The target was a YCII-related domain-containing protein from Alphaproteobacteria.

Target sequence: MRPTFPFDATEAEMAAMGQHMAYWQQQAEAGPAIAVGPVFDPAGAWGLALVEADDEAQARRLSEDDPITGMNLGFSYEVLPVPSLILRRG

Starting minibinder sequence: SKKKIYILRYRYSSPSPAARAFAWFEQELHLILQAKGKSEEEKEALIKKARRTLRRMLREARRIVEAAQ

Here is the predicted structure of the unmutated complex.
Amino acid sequence: MRPTFPFDATEAEMAAMGQHMAYWQQQAEAGPAIAVGPVFDPAGAWGLALVEADDEAQARRLSEDDPITGMNLGFSYEVLPVPSLILRRG
Amino acid sequence: SKKKIYILRYRYSSPSPAARAFAWFEQELHLILQAKGKSEEEKEALIKKARRTLRRMLREARRIVEAAQ
Repeated sequence: MRPTFPFDATEAEMAAMGQHMAYWQQQAEAGPAIAVGPVFDPAGAWGLALVEADDEAQARRLSEDDPITGMNLGFSYEVLPVPSLILRRG
Repeated sequence: SKKKIYILRYRYSSPSPAARAFAWFEQELHLILQAKGKSEEEKEALIKKARRTLRRMLREARRIVEAAQ
């Protein structure tokens, strides 16, 4: 069968997921990301990136720079301020 | 300087079968990359296996959508 679904788009989507992961790994290693990881929510999995930024506009730019943003997968970002953190001793 | 802190929360806005497959794949990649005691060769092999699984899940996701028509 020749599927009407794009085989090339599937490969492009898998490549973009790899770029998404590489993007956040880079932000954690050399950029502003403090922690990045999946959250297994019974209502549906989501991803967490805890970041430092000068303001909300800069934080939003980090989400817009993620290669997966704008792909037709129904993937979206929310930007939420965290006014303070209490961290465990290292 | 006094940087501020933000959470960037990312998720699939629709729980389609394809979106679930990609969410699973992201979770698998995180687990593999964070695994301690595994060599880079072992991690690469697991990533290749996860990619093959994702392809099967995406084909099944398309079949489910078509069957629901």

All structures and binding outcomes here were computed predictions, not measurements.

The first mutant changed binder tyrosine 10 to arginine. The tyrosine, on the binder's strand, lay against target His20, Gly47, Phe75 and Tyr77. Relative to the starting design, the replacement was predicted to favor complex formation. Arginine kept those neighbors, reached target Ile68 and hydrogen-bonded to His20. Its long stem probably preserved the packing while its tip supplied a polar partner. This mutant became the current lead.

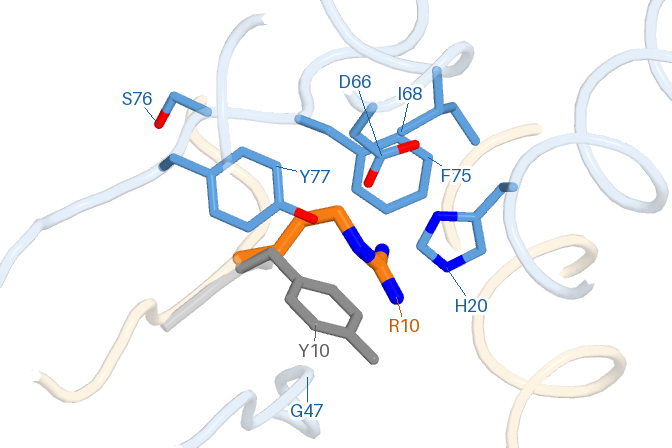
Tyrosine 10 to arginine near target His20, Ile68, Phe75 and Tyr77, with the old side chain gray, the new one orange and target residues blue. Dashes in these pictures mark polar contacts in a single prediction; some don't hold up in repeat predictions, and the text doesn't count them.

Next came serine 14 to phenylalanine, at a binder loop position that only grazed target Gly74. Predicted binding was better. The ring settled against target Phe5, Pro6 and Phe75, probably covering a nonpolar patch that serine was too small to reach. The replacement was carried forward.

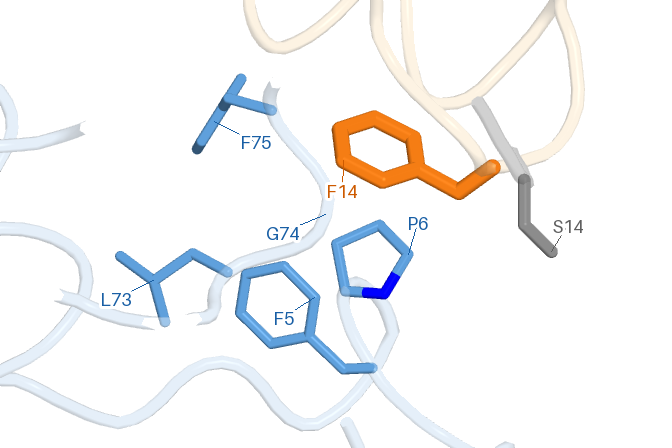
Serine 14 to phenylalanine, with target Phe5, Pro6, Gly74 and Phe75.

A double mutant changed arginine 9 to leucine and serine 13 to threonine. The arginine rested on target Trp46 and formed a salt bridge with Glu78, while the serine hydrogen-bonded to target Gly74. The pair showed a loss in computed affinity and was dropped. Threonine kept serine's contacts, and leucine retained Trp46 but gave up the salt bridge. Either that loss or threonine's extra bulk in the loop could have contributed.

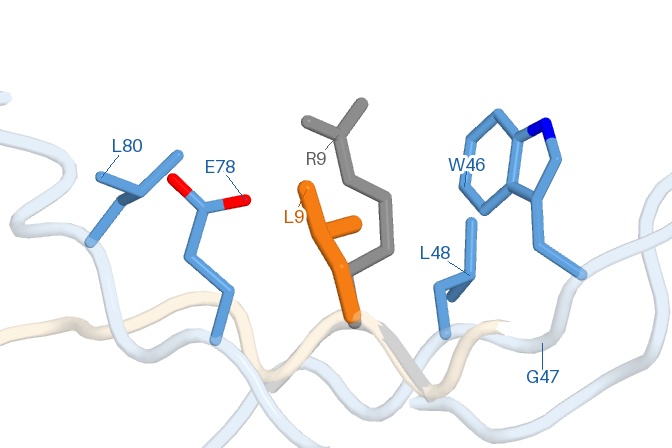
Arginine 9 to leucine, with target Trp46 and Glu78.

Glutamate 26 to leucine altered the binder's first helix where it met target Met17, His20 and Met21. Against the current lead, this mutant likely lost on predicted binding. Leucine touched the same residues, so the contacts did not explain the result. The negative charge may have mattered, since binder Arg10 also lay against target His20.

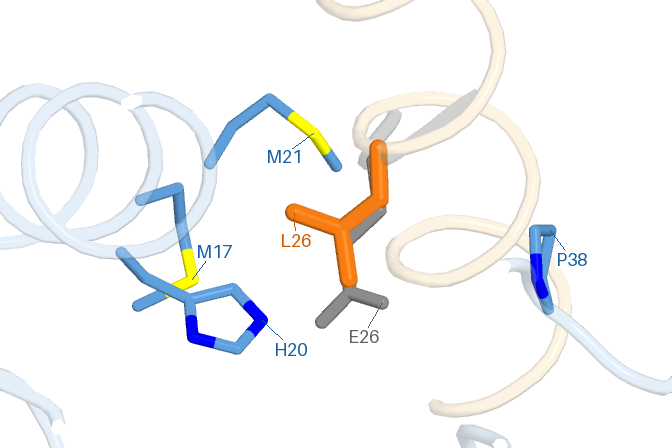
Glutamate 26 to leucine, with target Met17, His20 and Met21.

Tyrosine 12 to leucine was combined with leucine 29 to phenylalanine. The strand tyrosine touched target Ala45 and Phe75, and the helix leucine touched target Met17 and Met21. In the model, the pair seemed to leave complex formation unaffected, and the current lead stood. The new side chains held only Phe75 and Met21, respectively. Fresh contacts from binder Phe22 to target Glu13 and Ile68 may have offset the losses.

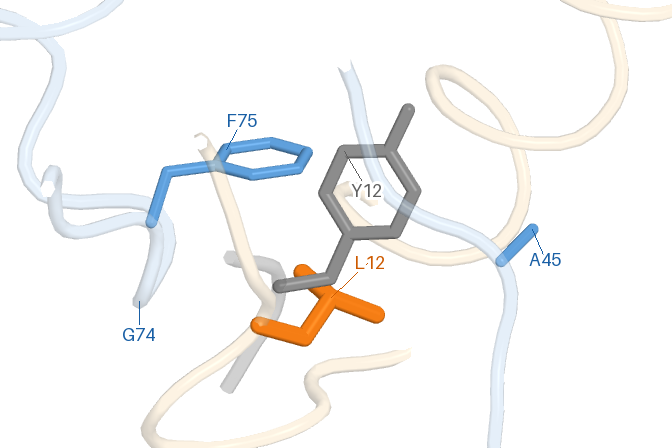
Tyrosine 12 to leucine, with target Ala45, Gly74 and Phe75.

Glutamate 26 to alanine shortened the side chain facing target Met17, His20 and Met21. Modelled binding was worse, so glutamate stayed. Alanine reached only Met21. The lost packing may have hurt, but leucine had kept that packing and also fallen behind, which pointed to the missing carboxylate.

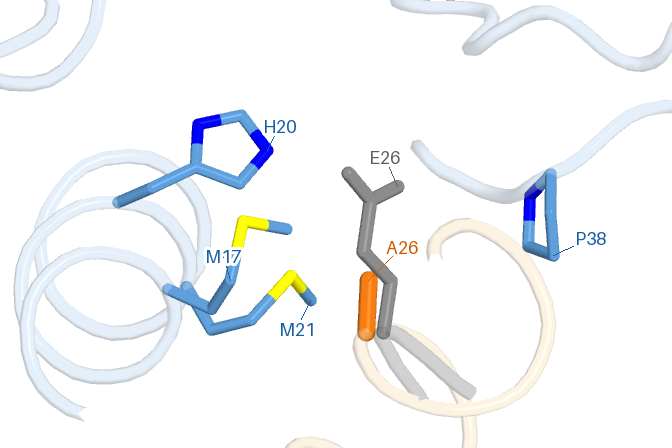
Glutamate 26 to alanine, with target Met17, His20 and Met21.

Phenylalanine 14 to methionine replaced the loop ring that sat on target Phe5, Pro6 and Phe75. There was essentially no change in predicted affinity, and phenylalanine was retained. Methionine still met Pro6 and Phe75, suggesting that a sizeable nonpolar side chain could serve here without being aromatic.

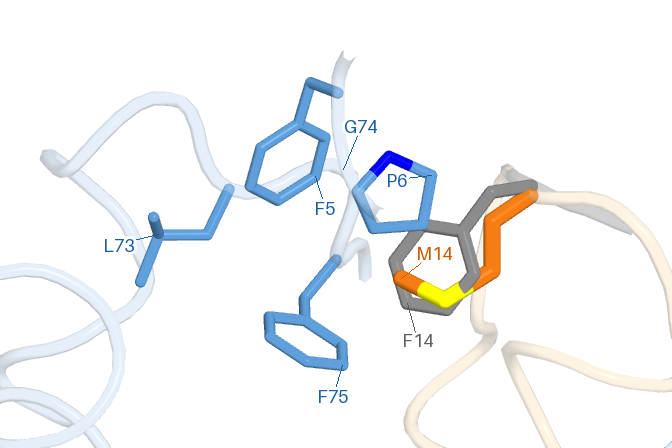
Phenylalanine 14 to methionine, with target Phe5, Pro6 and Phe75.

Alanine 23 to threonine enlarged a residue of the first helix that touched target Phe40. The mutant was expected to lose to the current lead on binding and was set aside. Threonine added contacts with target Pro38 and Ala45, so touching more of the target was no guarantee of improvement. Its branched, polar side chain may have crowded the site or suited the helix less well.

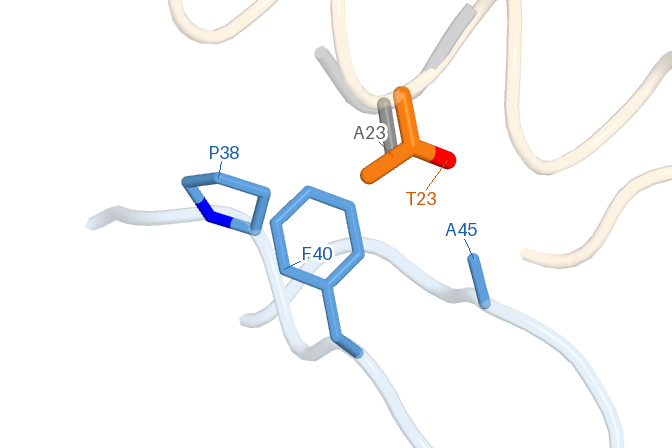
Alanine 23 to threonine, with target Pro38, Phe40 and Ala45.

Leucine 8 to histidine changed a strand residue nestled among target Trp24, Val51, Ala59, Ser63, Tyr77 and Val79. Predicted complex formation seemed unaffected, and leucine stayed. Histidine lost Trp24 but lay against target Ala49 and hydrogen-bonded to the backbone of Ala59. That bond may have repaid the cost of placing a polar ring in a largely nonpolar pocket.

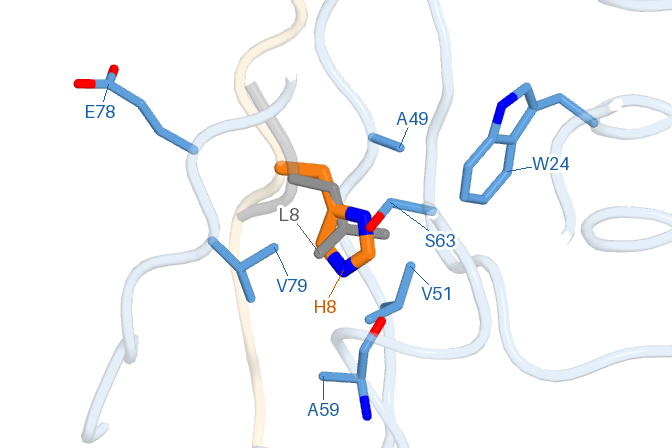
Leucine 8 to histidine, with target Trp24, Ala49, Val51 and Ala59.

Glutamate 26 to phenylalanine put a ring where the acid had met target Met17, His20 and Met21. Computed binding was worse, and the current lead was unchanged. The ring kept those contacts and added target Phe75. Small, medium and aromatic nonpolar residues had now all fallen short, which suggested that this position depended more on charge or polarity than on size.

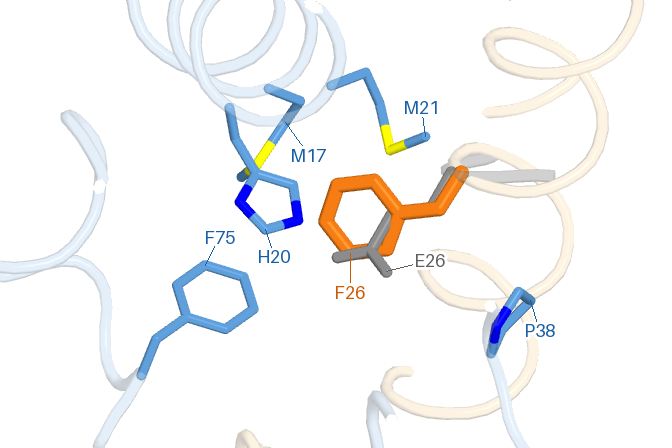
Glutamate 26 to phenylalanine, with target Met17, His20, Met21 and Phe75.

Alanine 18 to leucine added bulk early in the first helix, beside target Pro6 and Phe7. The result was a loss in predicted affinity, so alanine remained. Leucine touched the same residues, but binder Pro15 and Val65 both lost contact with target Phe7. The larger side chain may have pushed this part of the target away from them.

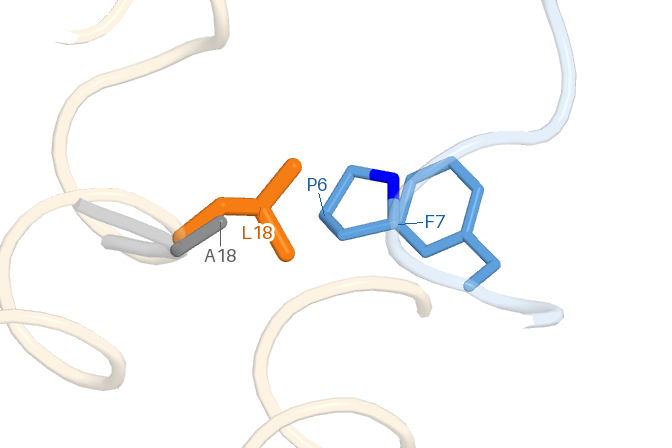
Alanine 18 to leucine, with target Pro6 and Phe7.

Another mutant of that helix paired alanine 19 to serine with leucine 33 to phenylalanine. The alanine only brushed target Ala45, and the leucine leaned on target Met21. The pair likely tied with the current lead on modelled binding and was not kept. Serine stayed at the fringe, near target Gly44 and Ala45, while phenylalanine simply took over the Met21 contact. Neither appeared to offer much that was new.

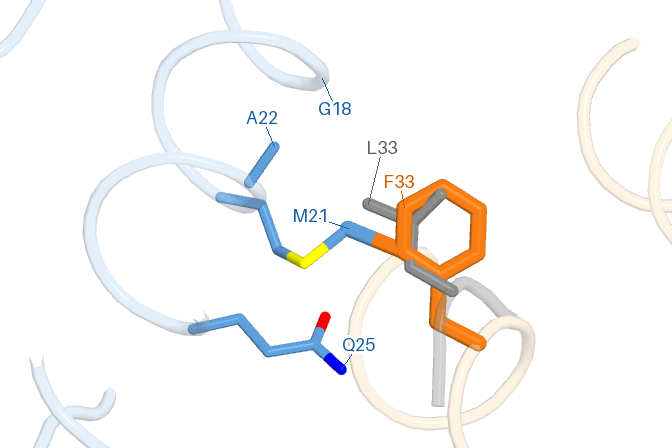
Leucine 33 to phenylalanine, with target Gly18, Met21, Ala22 and Gln25.

Phenylalanine 25 to tyrosine came together with histidine 30 to isoleucine, both in the first helix. The old residues touched target Met17 and Met21, respectively. Relative to the current lead, the pair was predicted to favor complex formation, and both replacements were carried forward. Tyrosine kept Met17 and added a hydrogen bond to the backbone of target Met14, while isoleucine gave Met21 a nonpolar partner. Either could have helped, as neither was tried alone.

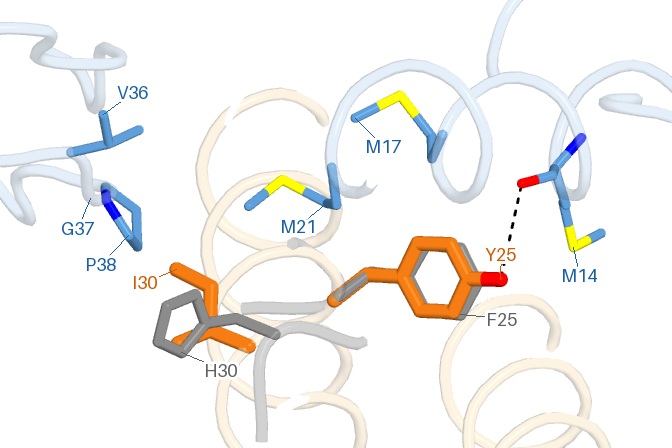
Phenylalanine 25 to tyrosine and histidine 30 to isoleucine, with target Met14, Met17 and Met21.

Phenylalanine 14 to glutamate placed a charge where the loop had rested on target Phe5, Pro6 and Phe75. Predicted binding was far worse, and the mutant was discarded. Glutamate made no lasting contact with the target, and neighboring binder Tyr12 and Ser13 lost packing too. The nonpolar patch had accepted methionine but probably could not compensate a carboxylate for leaving water.

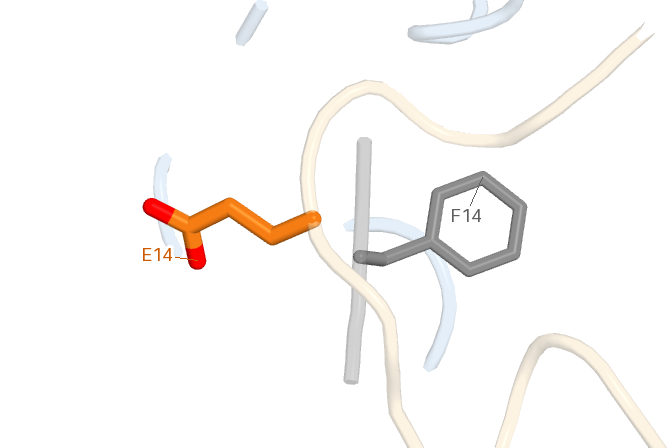
Phenylalanine 14 to glutamate, with the earlier binder superimposed on the new pose.

Arginine 9 to threonine was paired with arginine 20 to aspartate. Binder Arg9 lay on target Trp46 and formed a salt bridge with Glu78, while binder Arg20, in the first helix, touched target Phe40. Computed affinity showed no real change, so both arginines stayed. Threonine kept Trp46 and the backbone bond to Glu78, but the salt bridges from binder positions 9 and 11 disappeared. Aspartate hydrogen-bonded to the backbone of target Ala45. That bond, or threonine's preference for strands, may have compensated.

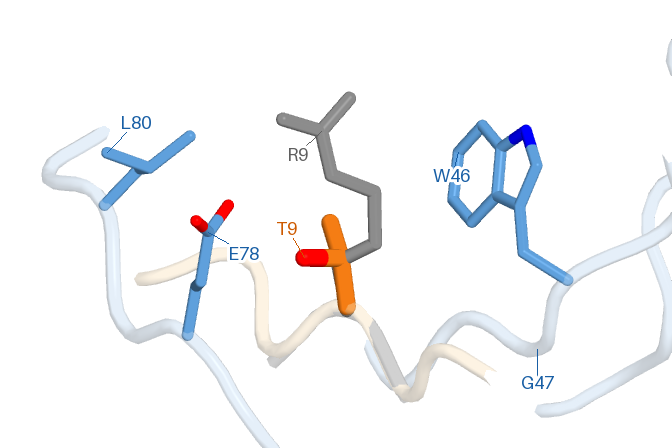
Arginine 9 to threonine, with target Trp46 and Glu78.

Serine 16 to glutamate changed the start of the first helix, which scarcely reached target Gly44. The prediction was a likely tie on binding, and serine was kept. Glutamate only skimmed target Pro42 and Gly44, so its charge probably remained in water, where it mattered little.

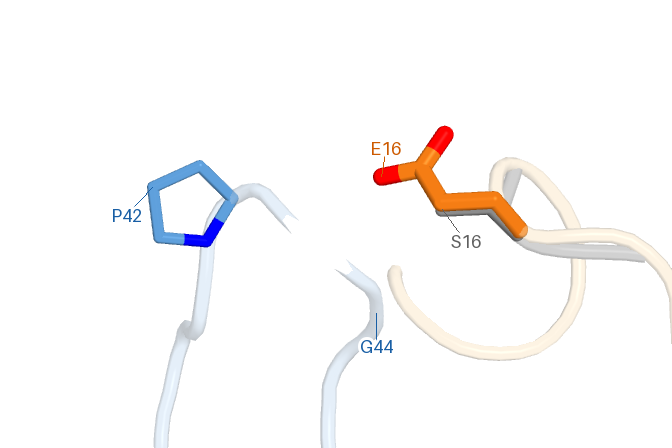
Serine 16 to glutamate, with target Pro42 and Gly44.

The best design overall carried tyrosine 10 to arginine, serine 14 to phenylalanine, phenylalanine 25 to tyrosine and histidine 30 to isoleucine. Its predicted binding was far better than that of the starting design, and its interface was modelled with confidence.

Final sequence: SKKKIYILRRRYSFPSPAARAFAWYEQELILILQAKGKSEEEKEALIKKARRTLRRMLREARRIVEAAQ

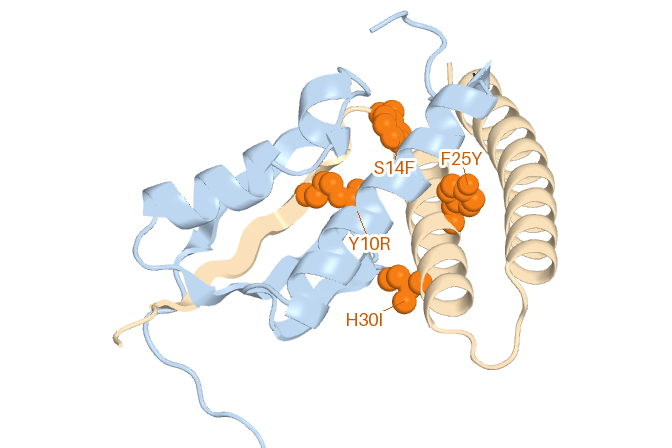
The whole final complex, with the target pale blue, the binder pale orange and the side chains that differ from the start as orange spheres.

Taken together, the predictions favored a binder whose strand, from about position 4 to 12, paired with the target through backbone hydrogen bonds. Along it, they preferred arginine to tyrosine at position 10, beside target His20, and accepted leucine or histidine in the pocket at position 8. In the following loop, they called for a large nonpolar side chain at position 14, either phenylalanine or methionine, against target Pro6 and Phe75.

On the binder's first helix, the predictions favored small alanines at positions 18 and 23, glutamate at 26, and Tyr25 together with Ile30 against the target's methionine-rich helix. Peripheral binder positions such as 16 and 19 appeared tolerant. The replacements to avoid were bulkier residues at 18 or 23, nonpolar residues at 26, leucine at 9 combined with threonine at 13 and, above all, a negative charge at 14.